Student: The target is a DUF424 domain-containing protein from Candidatus Micrarchaeota: MSLYLKVHENKEGRVIAVCDGDLIGKVLTDGNAHMDLDRYRGFYVGKEVEDGEVKKELTTFSSINMVGKHAVGIALEMGLANKQDVMYIKNIPYIQIYKI

The starting binder is a nanobody, numbered sequentially along its chain: EVQLQASGGGFVQPGGSLRLSCAASGYTLSDYSVGWFRQAPGKEREFVSAIRGGGSSTTYYADSVKGRFTISRDNSKNTVYLQMNSLRAEDTATYYCAPLLLGWIALFLGDYDYWGQGTQVTVSS

Computed backbone of the complex, before any changes:
Amino acid sequence: MSLYLKVHENKEGRVIAVCDGDLIGKVLTDGNAHMDLDRYRGFYVGKEVEDGEVKKELTTFSSINMVGKHAVGIALEMGLANKQDVMYIKNIPYIQIYKI
Amino acid sequence: EVQLQASGGGFVQPGGSLRLSCAASGYTLSDYSVGWFRQAPGKEREFVSAIRGGGSSTTYYADSVKGRFTISRDNSKNTVYLQMNSLRAEDTATYYCAPLLLGWIALFLGDYDYWGQGTQVTVSS
Repeated sequence: MSLYLKVHENKEGRVIAVCDGDLIGKVLTDGNAHMDLDRYRGFYVGKEVEDGEVKKELTTFSSINMVGKHAVGIALEMGLANKQDVMYIKNIPYIQIYKI
Repeated sequence: EVQLQASGGGFVQPGGSLRLSCAASGYTLSDYSVGWFRQAPGKEREFVSAIRGGGSSTTYYADSVKGRFTISRDNSKNTVYLQMNSLRAEDTATYYCAPLLLGWIALFLGDYDYWGQGTQVTVSS
């Protein structure tokens, strides 16, 4: 299963965006929750990558923003997030982790 | 789409305090992480503070506001607050609140079409 990775660097620091490939182009809604992965594809779509490259980029960040079971699974495996940090929309997990 | 409404802005002297409110009508705000963002004239919109949703009370602050601003949530009023103390001229901006994920994405993409009106905070002697 493919992953998309984009590294954003600005005055807020280094932000790592990762999304499961099969979610790009979808609009997720669940009650009050809304996530437009078609409109916002440019935040996640830099390049299509394997797990190893995602893990490499996740060694240095100011924040991470990850959507999808595969993407979120990597963060949990690496100990960057706990299960309680995981949020859901229509059974799709996502996380936002900020170094303060 | 869900729009959160920011309110509570005003004019204040340096060193003063204000409390901003972020509310949503018809939606349960406690299910979302909520973020505060601000934009001064001629500058790009920037992150200020956030509070995690989903039963967590985890909070985040930009370095420029740490120790001066406090974000909190009152679920009985379906409202998130930003208490701003020790205000400085540099805090002058329009303040916006948004679901954190969407607000953060909009910040990086420069796509603010879904954001509601902000609330103006002016810090001047």

Tutor: Every structure and outcome here is a computed prediction, with no experiment to confirm it.

Student: Round one is L101I, in CDR3. Binder Leu101 rests against target Met35, Tyr94 and Gln96, and its backbone hydrogen-bonds to Gln96. Is the mutation tolerated without loss of affinity?

Tutor: Yes, predicted affinity is about unchanged, so the starting design stands. Isoleucine keeps those neighbours and adds target Asn65, but loses the hydrogen bond. The gain and loss may cancel.

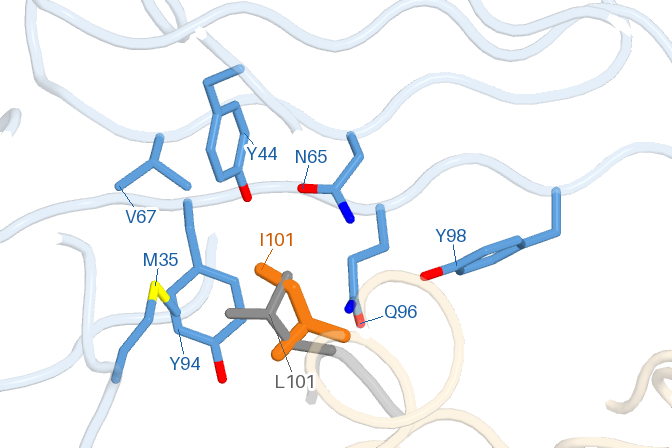
L101I near target Met35, Asn65, Tyr94 and Gln96, with the old side chain gray, the new one orange and target residues blue. Only one of the repeated predictions is pictured each time, with dashes for its possible hydrogen bonds; the text goes by what most predictions agree on, which may be fewer bonds.

Student: Round two pairs G54Y in CDR2 with D111H in CDR3. Binder Gly54 grazes target Met87, and binder Asp111 forms a salt bridge with target Arg39. Is binding better, or not?

Tutor: Not. It's predicted to be worse, and both are dropped. No reliable pose emerges. Removing the negative charge beside Arg39 is a plausible cause, but the added tyrosine could also contribute.

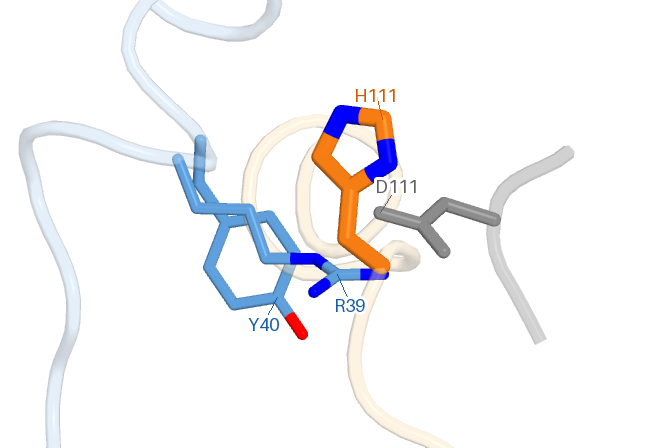
D111H laid onto the earlier design's pose, beside target Arg39 and Tyr40.

Student: In round three, CDR3's Leu109 lies against target Tyr40, Gly42 and Phe43. Does L109I strengthen binding?

Tutor: No, modelled binding gets weaker, so leucine stays. The variant can't be placed with confidence. Isoleucine is similarly hydrophobic but branches nearer the backbone, which suggests that shape matters here.

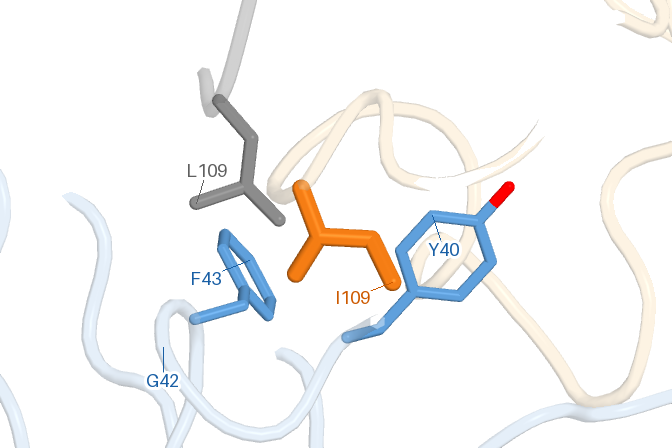
L109I overlaid on the earlier pose, with target Tyr40, Gly42 and Phe43.

Student: Round four lengthens CDR3's Asp113, which is salt-bridged to target Arg39. Give me a call on D113E: keep, cut, or indifferent?

Tutor: Indifferent; predicted binding is flat, and aspartate stays. Glutamate makes the same bridge while contacts elsewhere shuffle, so the extra length seems unimportant when the charge is preserved.

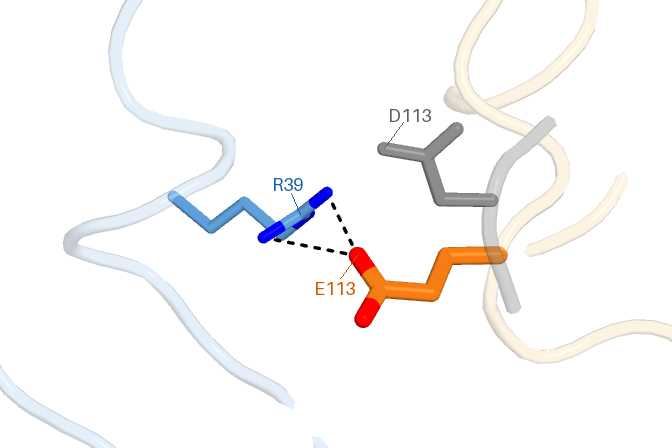
D113E beside target Arg39.

Student: Round five is Y32N, in CDR1. Binder Tyr32 hydrogen-bonds to the backbone of target Asn32 and Ala33, and leans on Ala33. Is that mutation harmful or helpful to the complex?

Tutor: Neither; it's computed to be roughly neutral and isn't adopted. The new asparagine has no lasting contact with the target, so the tyrosine's contacts probably contribute little.

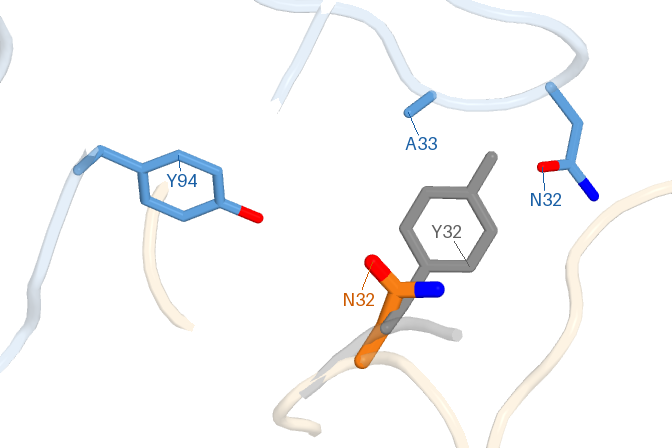
Binder Y32N near target Asn32, Ala33 and Tyr94.

Student: In round six, CDR3's Leu100 sits on target Gln96 and Tyr98. How does L100W affect the thermodynamic favourability of binding?

Tutor: It goes up in the prediction, making this the best design so far. Tryptophan meets the same residues, and its broad ring probably covers the amide and aromatic side chains more fully. Elsewhere, binder Phe47 reaches target Tyr98 and binder Phe108 reaches target Glu12, while binder Glu1 leaves target His34.

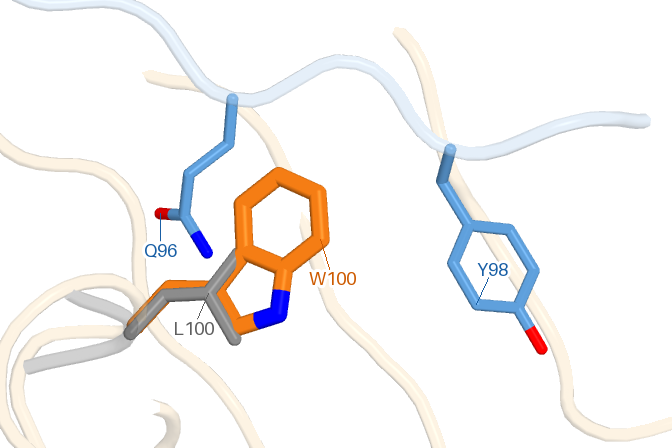
L100W with target Gln96 and Tyr98.

Student: Round seven combines Y27W and L102H. CDR1's Tyr27 touches target Asn32, and CDR3's Leu102 touches target Met35 and Tyr40. Is the pair tolerated without loss of affinity?

Tutor: No, much of the predicted affinity is lost, and neither is kept. There is no dependable pose to inspect. Polar histidine may suit those largely hydrophobic neighbours poorly, or tryptophan may be too bulky; this round can't separate them.

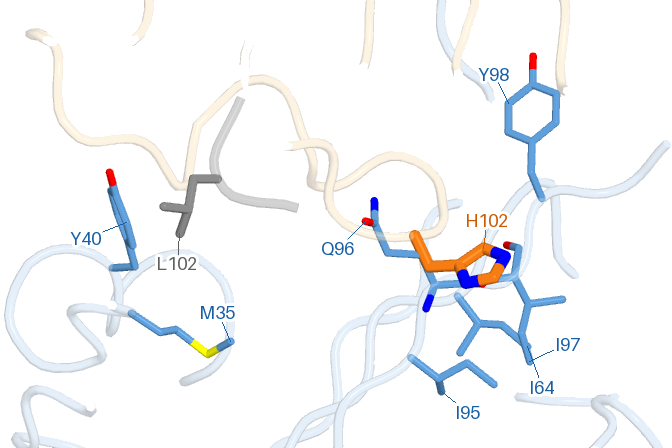
L102H laid onto the earlier pose, with target residues including Met35 and Tyr40.

Student: Round eight brings Y32F and L109R. Binder Tyr32 rests on target Ala33, and binder Leu109 on target Tyr40, Gly42 and Phe43. Is binding better afterwards, or not?

Tutor: Not. It's predicted to be far worse, so both go, and the pose is uncertain. I suspect the arginine, which puts positive charge on a hydrophobic patch near target Arg39. That fits the sensitivity to L109I and the tolerance of Y32N, though neither new mutation is tested alone.

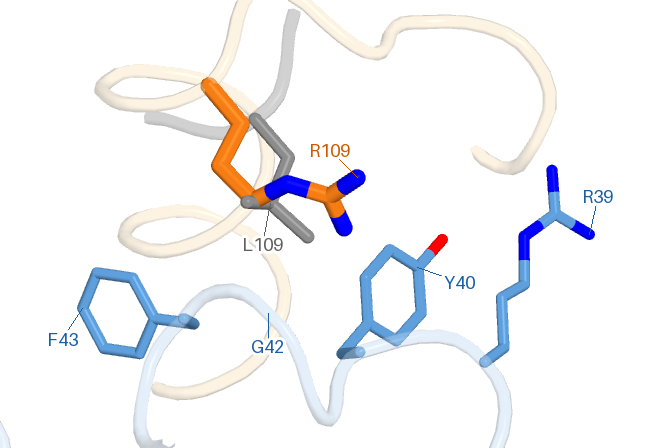
L109R with target Arg39, Tyr40, Gly42 and Phe43.

Student: Round nine changes CDR2 with R52L and G55K. Binder Arg52 hydrogen-bonds to the backbone of target Asp85 and Gln96 and lies against Asp85; binder Gly55 has no consistent contact. Does the pair strengthen binding?

Tutor: Yes, it greatly strengthens predicted binding, and both join Trp100 in the best design so far. Leu52 still touches target Asp85, while Lys55 finds no regular partner. Binder Ser56 and Thr58 now hydrogen-bond to Asp85. The loop may settle so that these small hydroxyl side chains can reach it, but neither mutation can take the credit alone.

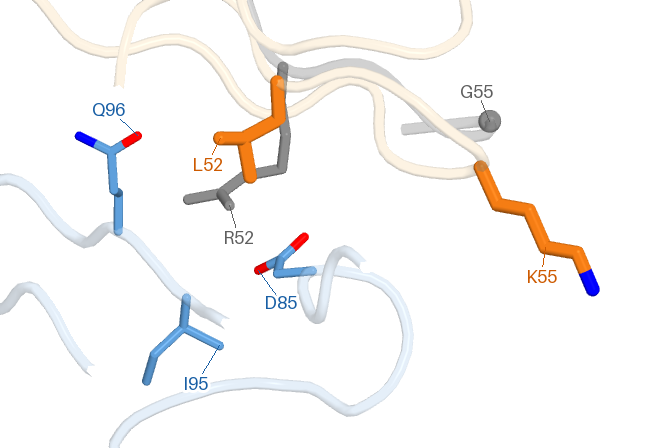
R52L and G55K with target Asp85, Ile95 and Gln96.

Student: In round ten, binder Leu102 lies against target Tyr40. What's your call on L102F: keep, cut, or indifferent?

Tutor: Cut; computed binding worsens. Phenylalanine touches target His34 and Met35 as well as Tyr40, so the contacts alone don't explain the decline. Perhaps the larger ring crowds this spot.

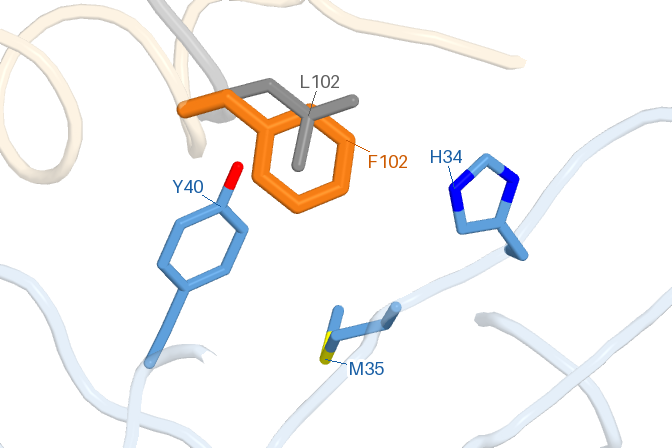
L102F with target His34, Met35 and Tyr40.

Student: Round eleven is W100L, restoring leucine where binder Trp100 covers target Gln96 and Tyr98. Is it harmful or helpful?

Tutor: Very harmful in the prediction, so tryptophan stays. Leucine touches the same pair, but binder Leu52 and Thr58 lose contacts with target Asp85, and binder Trp104 leaves target Val15. A regained bridge from binder Asp113 to target Arg39 doesn't compensate. The large ring may help seat both CDR2 and CDR3.

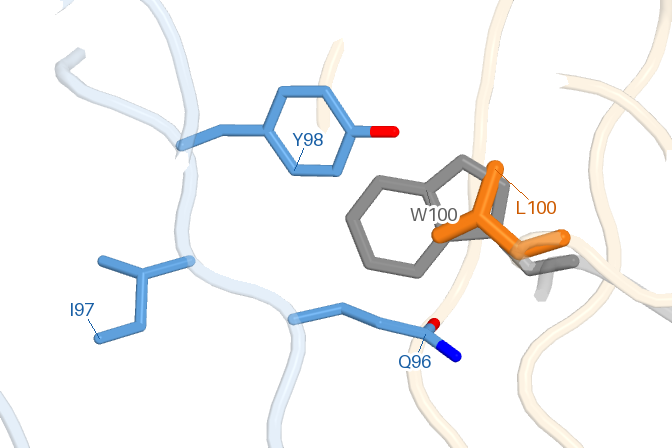
W100L with target Gln96, Ile97 and Tyr98.

Student: Round twelve replaces that same tryptophan, over target Gln96 and Tyr98, with proline. What does W100P do to the favourability of binding?

Tutor: It's predicted to go down sharply, and proline is rejected. It only skims those residues, and binder Leu101 loses its backbone hydrogen bond to target Gln96. Proline probably both removes packing surface and constrains the neighbouring backbone.

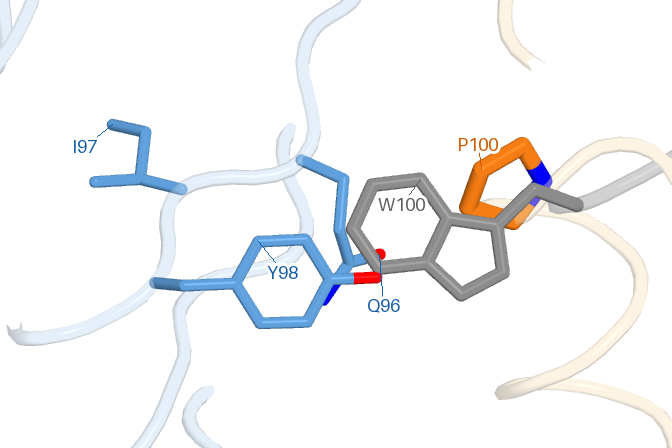
W100P with target Gln96, Ile97 and Tyr98.

Student: Round thirteen pairs G53N with L107D. CDR2's Gly53 brushes target Met87, and CDR3's Leu107 rests on target Glu12. Are they tolerated?

Tutor: No, expected affinity falls steeply, and neither carries forward. Asn53 still only brushes Met87, while Asp107 holds no stable contact. Binder Phe108 also leaves target Glu12, and binder Leu109 leaves target Phe43. Repulsion between the new aspartate and Glu12 could disturb CDR3, though losing the flexible glycine may matter too.

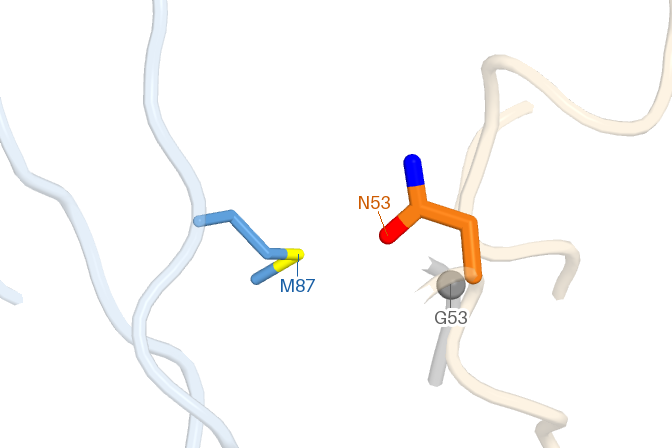
G53N beside target Met87.

Student: Round fourteen has Y27I and W104V. Binder Tyr27 touches target Asn32, while CDR3's Trp104 spans target Glu12, Val15 and Tyr98. Is binding better, or not?

Tutor: Not. Modelled binding is far worse, so both are discarded. Ile27 keeps the contact with Asn32, but Val104 makes only glancing contact with target Phe43, Asn65 and Gln96. Valine seems too small to fill the tryptophan's place, although the pairing leaves the blame uncertain.

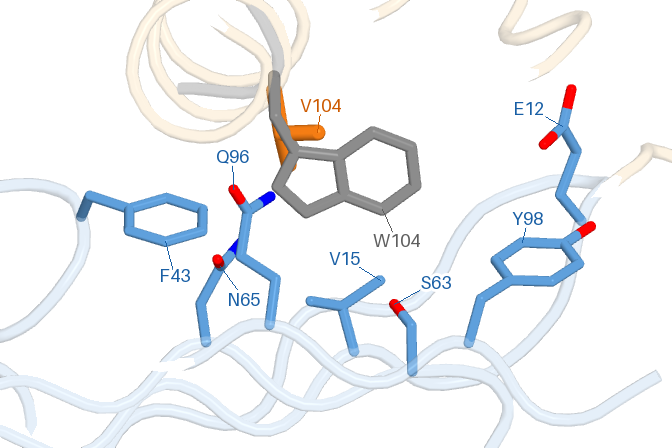
W104V among target residues including Glu12, Val15, Phe43 and Tyr98.

Student: In round fifteen, CDR3's Phe108 nestles among target His8, Asn10, Glu12, Val15 and Phe43. Does F108Q strengthen binding?

Tutor: No, predicted binding stays about the same, and phenylalanine remains. Glutamine still meets Val15 and Phe43 and adds a hydrogen bond to Asn10. In this partly polar patch, that bond may offset the lost ring packing.

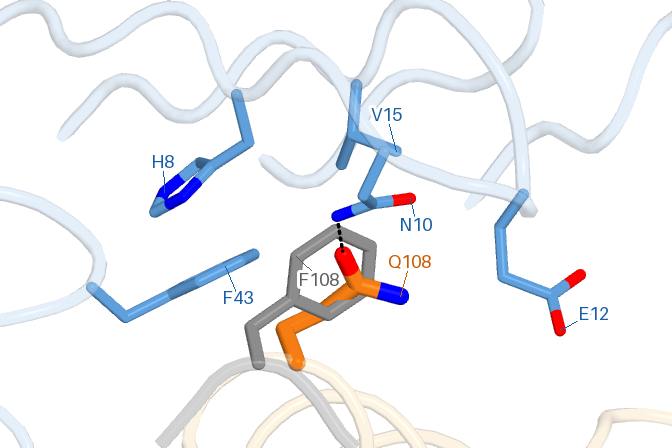
F108Q with target His8, Asn10, Glu12, Val15 and Phe43.

Student: Round sixteen shortens binder Leu102, which sits against target Tyr40. Give me a call on L102A: keep, cut, or indifferent?

Tutor: Keep; predicted binding improves, and this becomes the best design so far. Alanine scarcely reaches Tyr40, and binder Leu109 loses its contact there too, so added contacts aren't the explanation. Given the results with phenylalanine and, less clearly, histidine, a small side chain may let the loop sit more comfortably.

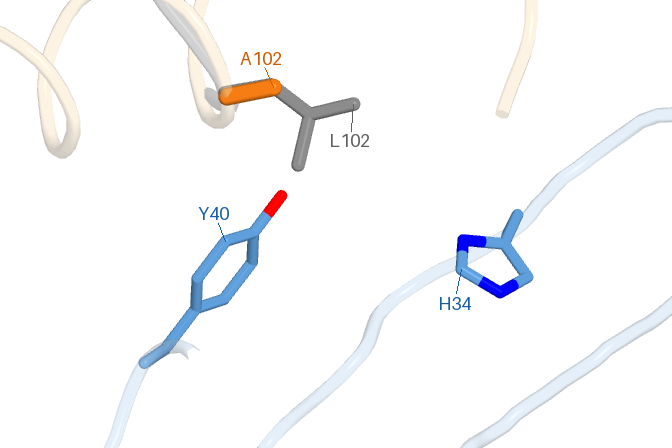
L102A with target His34 and Tyr40.

Student: Round seventeen is G53W, where binder Gly53 just grazes target Met87. Is it harmful or helpful to the complex?

Tutor: Strongly harmful, as modelled, so glycine stays. Tryptophan does settle against Met87, but target Asp85 loses its packing with binder Leu52 and its hydrogen bonds with binder Ser56 and Thr58. CDR2 may need glycine's small size or flexibility, which would also fit the round containing G53N.

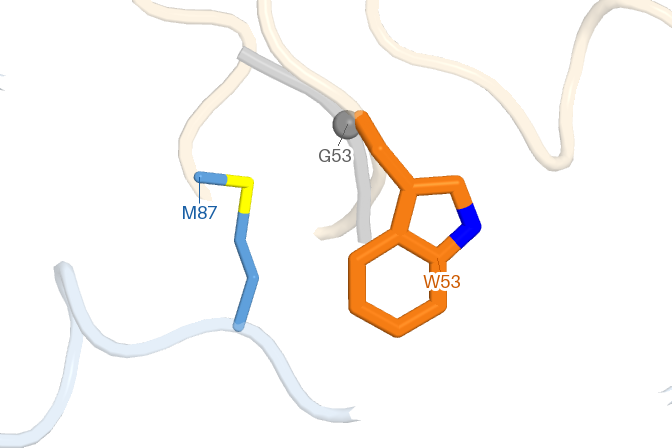
G53W beside target Met87.

Student: Round eighteen combines S56P and D111G. Binder Ser56 touches and hydrogen-bonds to target Asp85, and binder Asp111 bridges to target Arg39. How is the favourability of binding affected?

Tutor: It goes far down in the prediction, and both are dropped. No trustworthy pose results. Proline lacks serine's hydroxyl and glycine lacks aspartate's charge, so either loss, or altered loop shape, could be responsible.

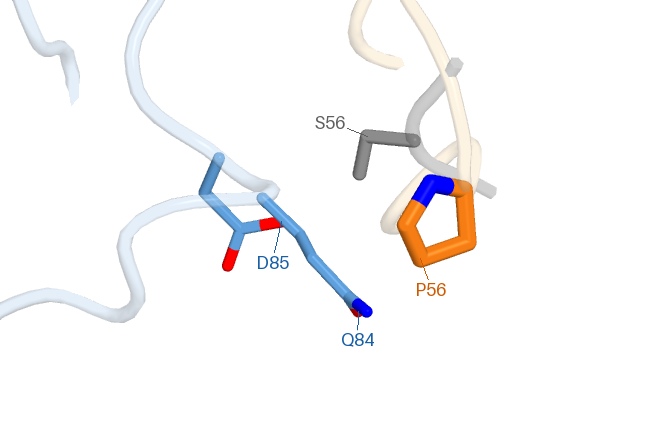
S56P overlaid on the earlier pose, near target Gln84 and Asp85.

Student: Round nineteen tries W100L with binder Ala102 now in place. Binder Trp100 still lies on target Gln96 and Tyr98. Is the mutation tolerated here?

Tutor: No, predicted affinity drops heavily, and tryptophan is retained. This time the leucine variant has no convincing pose. The large ring appears important whether binder position 102 holds leucine or alanine.

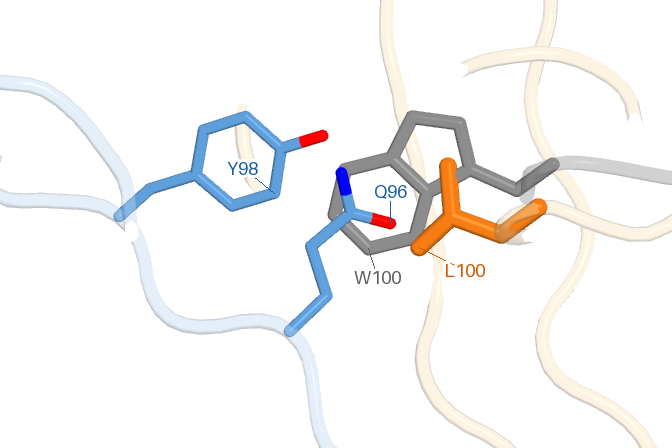
W100L with target Gln96 and Tyr98.

Student: Which design is best overall?

Tutor: The one carrying R52L, G55K, L100W and L102A. It is predicted to bind far better than the start, with a confidently modelled interface: EVQLQASGGGFVQPGGSLRLSCAASGYTLSDYSVGWFRQAPGKEREFVSAILGGKSSTTYYADSVKGRFTISRDNSKNTVYLQMNSLRAEDTATYYCAPWLAGWIALFLGDYDYWGQGTQVTVSS

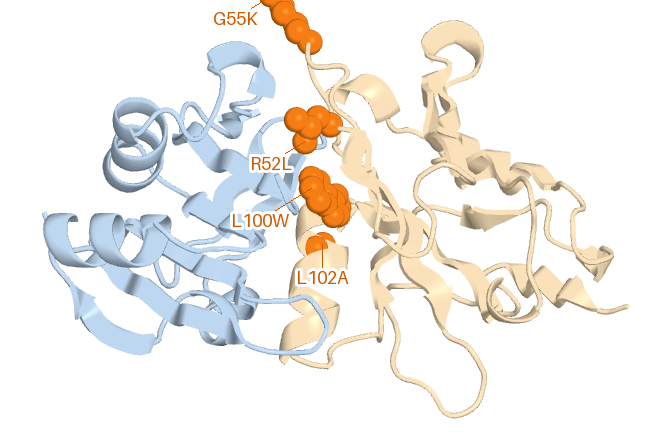
The whole final complex, with the target pale blue, the binder pale orange and side chains that differ from the start as orange spheres.

Student: So what does this target want from a binder?

Tutor: The predictions favour a largely hydrophobic CDR3 with bulk in particular places. The clearest preference is tryptophan at binder position 100, over target Gln96 and Tyr98. Single mutations also support leucine at 109, against target Gly42 and Phe43, and a small alanine at 102, near target Tyr40. A large aromatic at 104, spanning target Val15 and Tyr98, and an acid at 111, facing target Arg39, look valuable too, though that evidence comes from paired mutations.

In CDR2, they favour Leu52 and Lys55 together, glycine at 53, and hydroxyl side chains at 56 and 58 that hydrogen-bond to target Asp85. Binder positions 32, 101, 108 and 113 are more forgiving, each accepting a substitution with little predicted change.

The predictions argue against leucine or proline at binder position 100, bulky rings at 53 or 102, and even isoleucine at 109. More tentatively, they discourage placing a positive charge near target Arg39 or a negative one near target Glu12. They favour side chains that fit while preserving the surrounding interface, even when a larger one would touch more of the target.